Q: What are the two sequences?

A: The target is a DUF86 domain-containing protein from Candidatus Muproteobacteria, possibly just one domain of it: MYQPKTTEDYLELVDQAIFEVQDLVRCAEEEDDGIVEFAAQLPVYRELAEALQTLRAEVAAGTHKFGDKQDLPFMHLVRQWRSRIPFHVLLGALNTAHKEGF

The starting binder is a nanobody, numbered sequentially rather than by an antibody scheme: QVQLAESGGGLVQAGGSLRLSCAASGRAYRILSMGWFRQAPGKERDFVAGITFKDENTYYADSVKGRFTITRDNYKNTLYLQMDSLKPEDTAVYYCKGLVKDKKKGEFYDVWGQGTLVTVSS

Predicted starting complex, target first:
């Protein structure tokens, strides 16, 4: 589904992921009225948002290293919280392209 | 099951206006937010606008701010996108997206409509 062919394609996918996680943050903040599951997830979504913003900045600046064998920093969150991250396939695709390069 | 259906796409001249609708059916009370995405030929799917259901906070991509307005009908589960001052670069298939909370185990899902084509001619 997601197969970025250029750095520009990758940046568009990172931007899509950022909008998706920000939506989760907003919804979790609005629904955080004693619902235990949302309270536990909000820090996860905020950490994911910060990691994606850092990735975006590095890619936009041309300083991000593609072809790195290490996972992106947020992948441990994706694996642990997969059922609570509706766009986890997109995040996986960002990681694959990061590791394999174009 | 939540189902989304877009309508209102079509051909319009640059500078014109168009209003998209997205009707939510099924278990619409499970929707936490809705939004619009678009996909131009050969491009990835781009965020356009979103609205949260509880507080109705709206947010927009920079490329559409001031031109597009997302609204929601308080009595219907219908999302609208008013698109003004349309440009040829707005040509795309527009998708409605809903963030849905499943009642069991607190799972969250994205639901997508089938899309509606908007063509802006110069």
């Amino acid at each position: 589904m997601y197969q970025p062919k250029t750095t520009e394609d990758y940046l568009e996918l990172v931007d899509q992921a950022i909008f998706e996680v920000q939506d989760l943050v907003r919804c979790a903040e609005e629904e955080d009225d004693g619902i235990v599951e949302f309270a536990a997830q909000l820090p996860v979504y905020r950490e994911l948002a910060e990691a994606l913003q850092t990735l975006r900045a590095e890619v936009a600046a041309g300083t991000h290293k593609f072809g790195d064998k290490q996972d992106l920093p947020f992948m441990h969150l994706v694996r642990q919280w997969r059922s609570r991250i509706p766009f986890h396939v997109l995040l996986g695709a960002l990681n694959t392209a990061h590791k394999e390069g174009f | 099951q939540v189902q989304l259906a877009e309508s209102g796409g079509g051909l319009v001249q640059a500078g014109g206006s168009l209003r998209l609708s997205c009707a939510a059916s099924g278990r619409a009370y499970r929707i936490l937010s809705m939004g619009w995405f678009r996909q131009a030929p050969g491009k990835e799917r781009d965020f356009v606008a979103g609205i949260t259901f509880k507080d109705e906070n709206t947010y927009y991509a920079d490329s559409v701010k001031g031109r597009f307005t997302i609204t929601r009908d308080n009595y219907k589960n219908t999302l609208y996108l008013q698109m003004d001052s349309l440009k040829p670069e707005d040509t795309a298939v527009y998708y409605c997206k809903g963030l849905v909370k499943d009642k069991k185990k607190g799972e969250f899902y994205d639901v997508w409509g089938q899309g509606t084509l908007v063509t802006v001619s110069s």

Q: Where does the nanobody sit?

A: Mostly on helices. The target presents acidic Glu20, Asp23 and Glu30 alongside nonpolar Phe19, Leu24, Cys27 and Phe38, with Ser83, Arg84 and the loop residue Pro86 also in the site. All three CDRs and part of the binder's framework make contact. The structures and binding effects here are computed, not measured, and may be mistaken. Each trial is compared with the template, the best design so far.

Q: Does T52N/E107D do anything to binding?

A: Yes, it is predicted to weaken it greatly. In CDR2, Thr52 hydrogen-bonds to the target's Glu30 and packs against it, while Glu107 in CDR3 only grazes Ser83 and Arg84. Asparagine may lack threonine's fit, but the variant has no reliable pose, so its contacts are unknown.

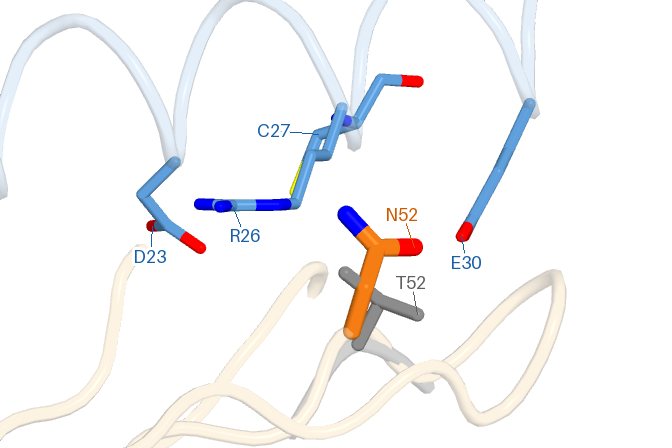
T52N overlaid on the template's pose near Asp23, Cys27 and Glu30, with the old side chain gray, the new one orange and target residues blue. The close-ups each come from a single predicted structure, whose polar contacts are dashed; only those that persist from model to model count as bonds in the text.

Q: What should L99W/K101F/G106N mean for target engagement?

A: Probably much weaker engagement. All three lie in CDR3: Leu99 rests on the target's Leu24 and Cys27, Lys101 brushes Ile35, and Gly106's backbone hydrogen-bonds to Arg84. Tryptophan could crowd the space leucine fills, though no dependable pose emerges to show it.

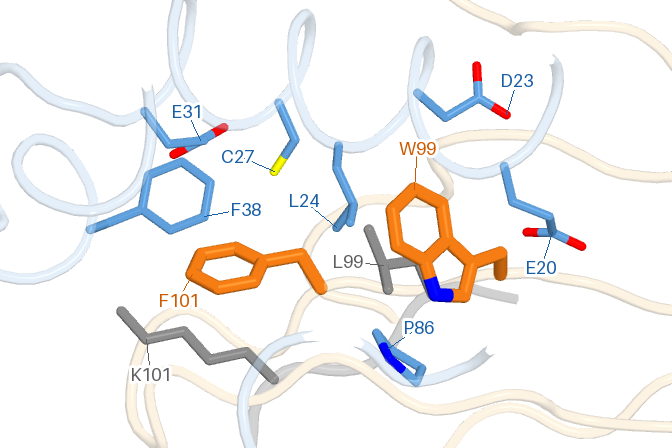
L99W and K101F with the target's Asp23, Leu24, Cys27, Glu31 and Phe38.

Q: Is Y59D/L99D/G106M bad news for binding?

A: Yes, predicted binding suffers badly. Tyr59 in CDR2 hydrogen-bonds to the target's Asp23 and lies against it and Arg26. Aspartates at 59 and 99 would bring negative charge to an already acidic helix, and methionine removes glycine's flexibility at 106. The complex becomes too uncertain to separate these effects.

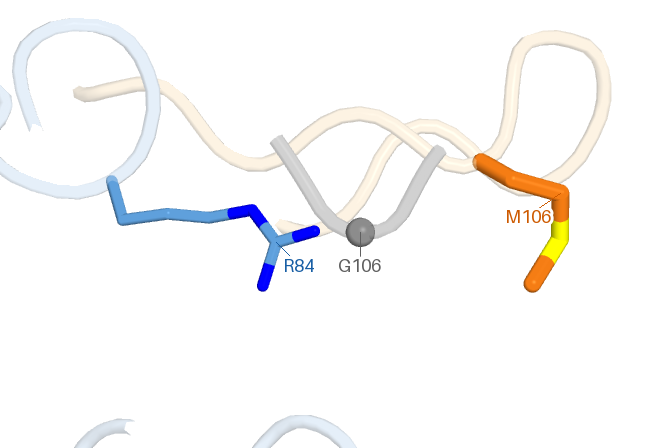
G106M overlaid on the template's pose beside the target's Arg84.

Q: Does Y59W/L99I affect binding at all?

A: Yes, modelled binding falls sharply and no convincing pose remains. Both replacements keep the side chain's class, but tryptophan lacks the hydroxyl tyrosine can offer the target's Asp23, and isoleucine branches closer to the backbone than leucine. Exact shape may matter at either position.

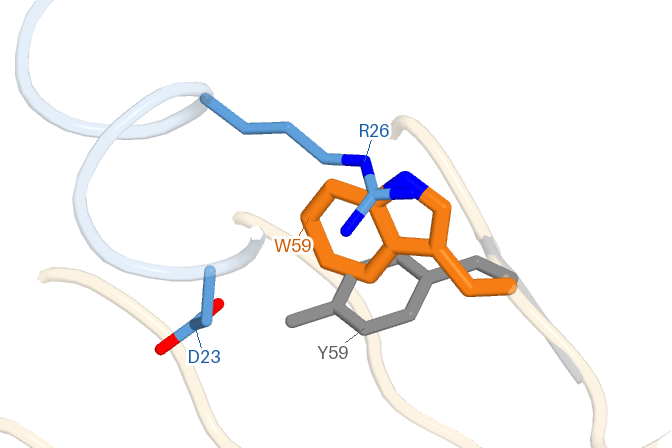
Y59W overlaid on the template's pose with the target's Asp23 and Arg26.

Q: What is the likely consequence of Y59K/K97R?

A: Probably far weaker engagement, with no settled pose. Lys97 in CDR3 forms salt bridges with the target's Glu20 and Asp23. Arginine keeps the charge but changes its geometry, while lysine at 59 trades a ring for a positive charge near Arg26. Matching the helix's overall charge appears insufficient.

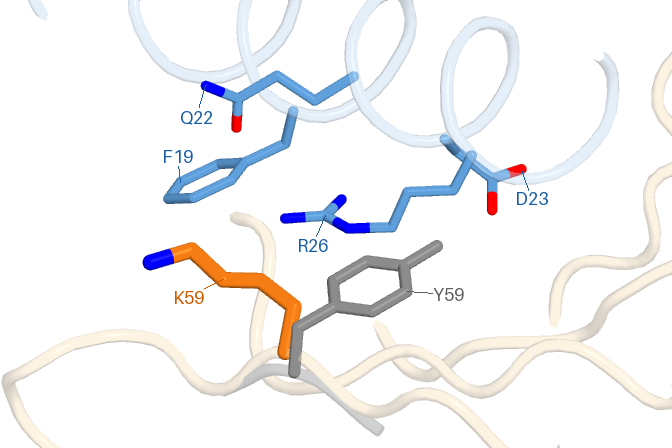
Y59K overlaid on the template's pose with the target's Phe19, Asp23 and Arg26.

Q: Does Y59Q/G106W hurt binding?

A: Yes, severely, by prediction. Glutamine can hydrogen-bond but has no flat ring to lay against the target's Arg26. Tryptophan adds bulk where the binder's backbone approaches Arg84. Either could explain why the nanobody can no longer be placed with confidence.

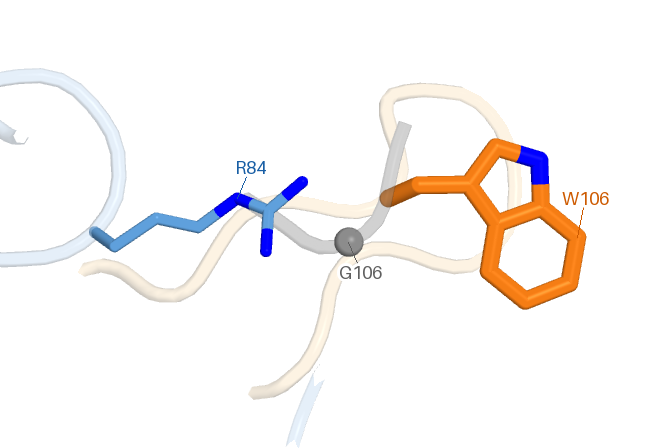
G106W overlaid on the template's pose beside the target's Arg84.

Q: Does T52N/F108E/D110W change binding?

A: Yes, it is expected to weaken it drastically, leaving the pose unresolved. Phe108 in CDR3 nestles against the target's Phe38, Arg84 and Pro86, a largely nonpolar setting ill suited to glutamate. Tryptophan removes Asp110's charge near Glu20, but any benefit is hidden, and Thr52's bond to Glu30 is again at risk.

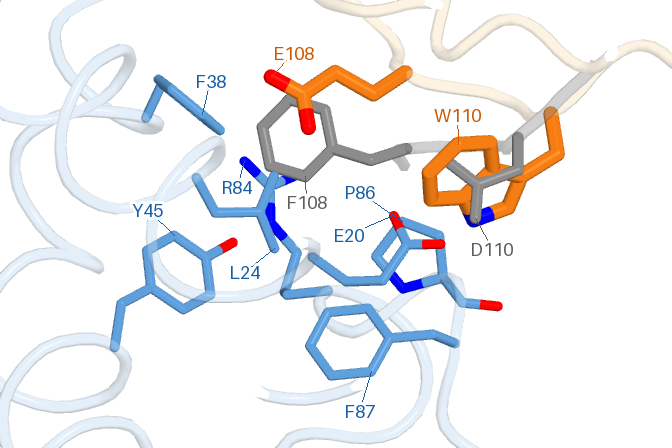
F108E and D110W with the target's Glu20, Phe38, Tyr45, Arg84 and Pro86.

Q: How should engagement respond to L99N/K105N?

A: It probably drops steeply. Asparagine is near leucine's size but polar, a poor match for the target's Leu24 and Cys27. Lys105 in CDR3 bonds to Arg84 through its backbone, which asparagine retains, so position 99 is the likelier cause. There is no credible pose to check this against.

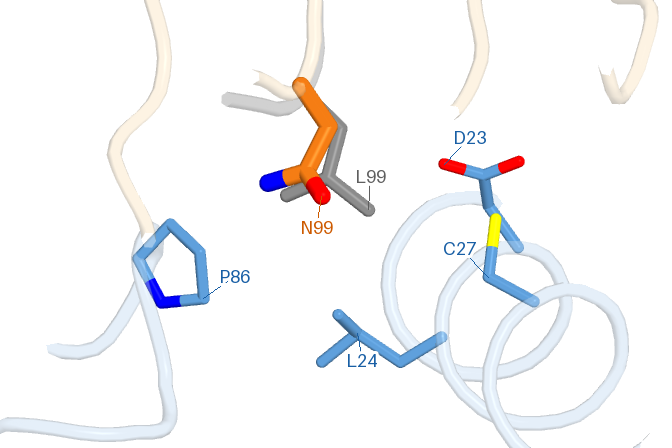
L99N overlaid on the template's pose with the target's Asp23, Leu24 and Cys27.

Q: Is L32R/L99M/F108H a problem for binding?

A: Yes, a large one in the predictions, which find no firm pose. Leu32 in CDR1 touches the target's Cys27 and Phe38. Arginine there and histidine at 108 both make the surface facing Phe38 more polar, while methionine loses leucine's branched shape. Together they may disrupt the nonpolar centre of the interface.

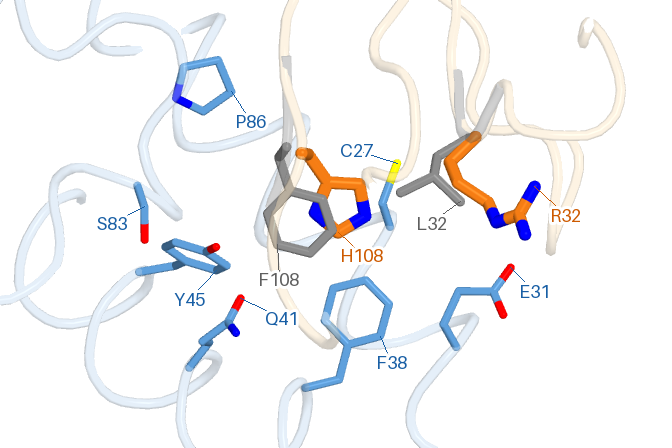
F108H and L32R overlaid on the template's pose near the target's Cys27, Phe38 and Pro86.

Q: Does Y59N/Y109R make any difference to binding?

A: Yes, computed binding is much weaker and the pose indeterminate. Tyr109 in CDR3 hardly meets the target's Pro86, though it might support its own loop. Asparagine at 59 is probably too short to reproduce tyrosine's contacts with Asp23 and Arg26.

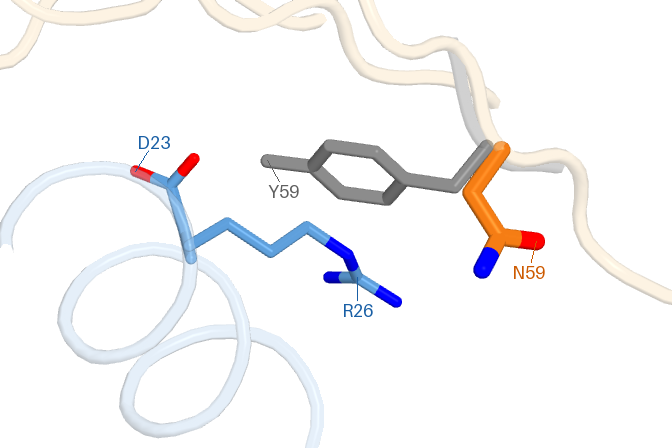
Y59N overlaid on the template's pose with the target's Asp23 and Arg26.

Q: What would L99N/K101F do to engagement?

A: Probably weaken it heavily. Lys101 has only a glancing contact with the target's Ile35, and phenylalanine there does not make up for whatever is lost: the placement stays unreliable. The poor result with L99N beside different partners adds suspicion that Leu99's packing matters.

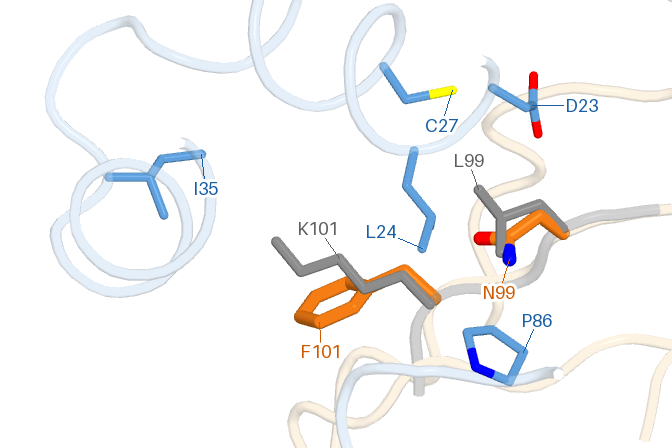
L99N and K101F overlaid on the template's pose near the target's Leu24, Cys27 and Ile35.

Q: Is S33K/Y109R bad for binding?

A: Yes, predicted binding deteriorates greatly, with no trustworthy pose. Ser33 in CDR1 hydrogen-bonds to the target's Asp23. Lysine offers an attractive charge but may be too long for that spot. Y109R also appears in an earlier poor variant, so it could equally be responsible.

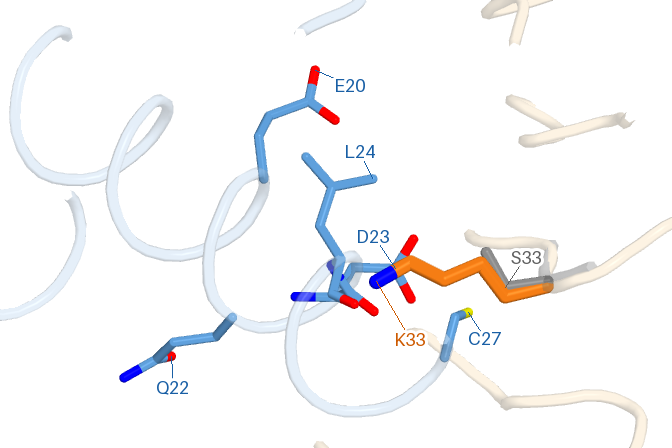
S33K overlaid on the template's pose with the target's Glu20, Asp23 and Cys27.

Q: Does L32Y/K105W/F108W do anything to binding?

A: Yes, it is predicted to weaken it a great deal. Positions 32 and 108 both face the target's Phe38, so enlarging them together may overfill the space, and tryptophan at 105 adds bulk near Arg84. With the pose in doubt, crowding is only an inference.

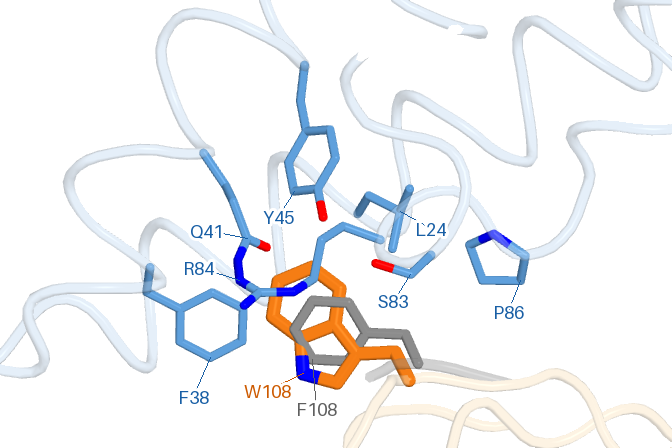
F108W overlaid on the template's pose with the target's Phe38, Tyr45, Arg84 and Pro86.

Q: What is the forecast for L32A/K103Y/D110Q?

A: Probably stronger engagement, and this becomes the template. Ala32 keeps the contact with the target's Cys27 but gives up Phe38. Tyr103 in CDR3 now packs on that ring, where lysine had no lasting contact. Gln110 still rests on Pro86, without aspartate's charge near Glu20.

Elsewhere, the binder's Leu99 gains contact with Asp23 and Lys101 forms a salt bridge with Glu31, while Asn57 loses its hydrogen bond to Glu30. Aromatic packing and reduced repulsion are both plausible causes, but no replacement is tested alone.

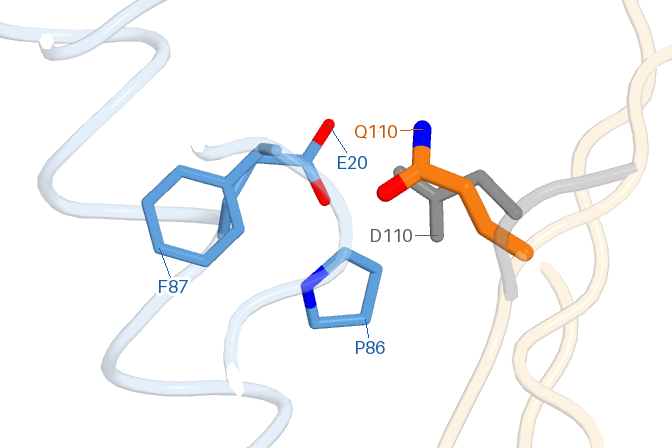
D110Q with the target's Glu20, Pro86 and Phe87.

Q: Is L99F/G106S bad news for binding?

A: Yes, modelled binding suffers greatly and no clear pose survives. In this template, Leu99 fits against the target's Asp23, Leu24 and Cys27, and Gly106's backbone bonds to Gln41. Phenylalanine may be the wrong shape, or even serine may restrict a turn that needs glycine.

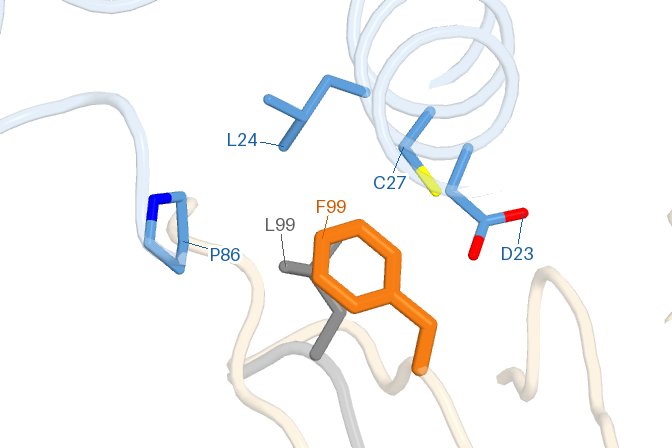
L99F with the target's Asp23, Leu24, Cys27 and Pro86.

Q: Does R30S/E107L have any effect on binding?

A: Yes, it is predicted to strengthen it, and both replacements join the template. Position 30 in CDR1 makes no steady contact as either arginine or serine. Glu107 has by now acquired a hydrogen bond to the target's Ser83 and a salt bridge with Arg84. Leucine gives up both but still packs against those residues. It may be cheaper to bury than a charge, yet the contacts alone don't explain the gain, and Ser30 could act indirectly.

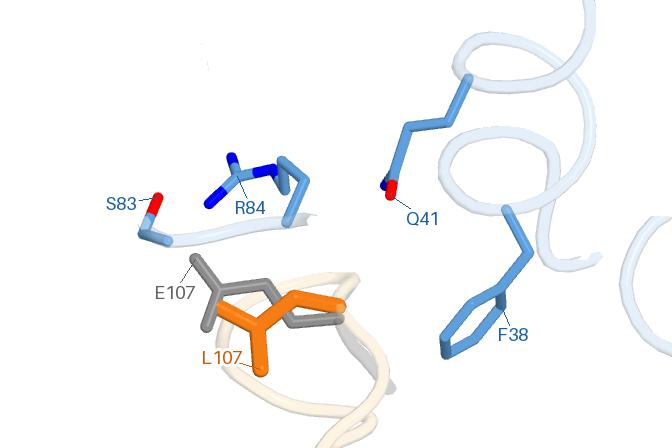
E107L with the target's Phe38, Gln41, Ser83 and Arg84.

Q: What should D55G/N57T mean for engagement?

A: Probably no real change, so the template stays. In CDR2, glycine replaces Asp55's packing and like-charge approach to the target's Glu30 with a backbone hydrogen bond. Thr57 skims Glu30, where Asn57 has no steady contact. The binder's Tyr59 gains Phe19 and Lys105 gains a backbone bond to Arg84, but Leu99 loses Asp23. The gains and losses may cancel.

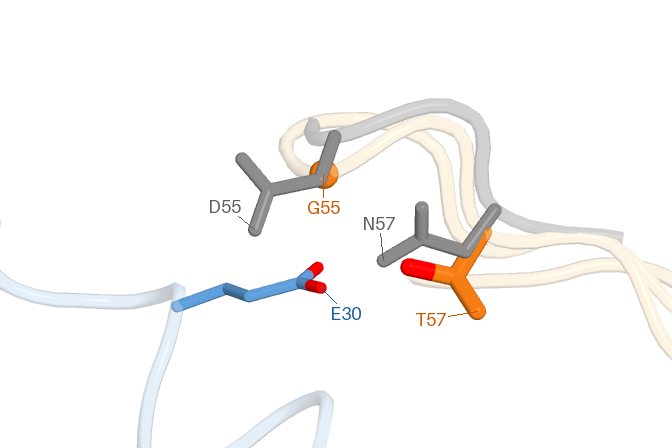
D55G and N57T beside the target's Glu30.

Q: Which design is best overall?

A: The one carrying R30S/L32A/K103Y/E107L/D110Q. Its predicted binding is far better than the start's, though its interface is modelled with only moderate confidence.

Its sequence is: QVQLAESGGGLVQAGGSLRLSCAASGRAYSIASMGWFRQAPGKERDFVAGITFKDENTYYADSVKGRFTITRDNYKNTLYLQMDSLKPEDTAVYYCKGLVKDYKKGLFYQVWGQGTLVTVSS

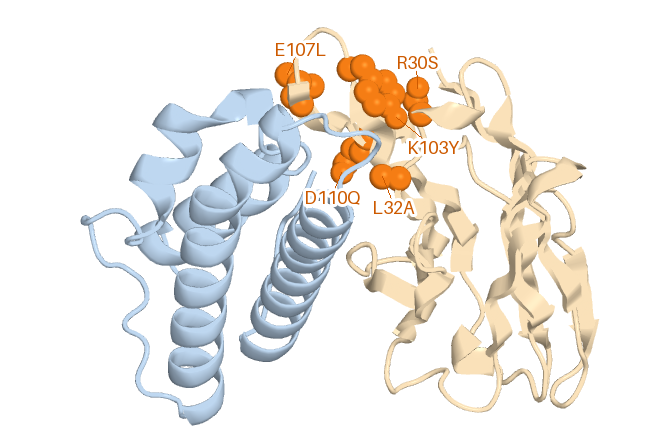
The final complex, with the target pale blue, the binder pale orange and side chains that differ from the start as orange spheres.

Q: What does this target want from a binder?

A: The predictions favor a closely fitted nonpolar centre. The binder's Leu99 covers the target's Asp23, Leu24 and Cys27, while Phe108 lies against Leu24, Cys27, Ala28, Phe38 and Tyr45. A small residue at 32 with an aromatic at 103 suits the region around Phe38. Framework Phe37 and Phe47 cover the target's Phe19.

Around that centre, they favor keeping the binder's polar partners: Lys97 for Glu20 and Asp23, Ser33 for Asp23, Thr52 for Glu30, Tyr59 for Arg26, and Gly106's backbone for Gln41. Uncharged residues fit at the edge, with Leu107 against Ser83 and Arg84, and Gln110 against Pro86. Positions 55 and 57 appear tolerant.

They disfavor enlarging position 32 or replacing Tyr59, Leu99, Gly106 or Phe108, even with similar residues. Every trial combines replacements, so these warnings reflect recurring patterns rather than isolated effects.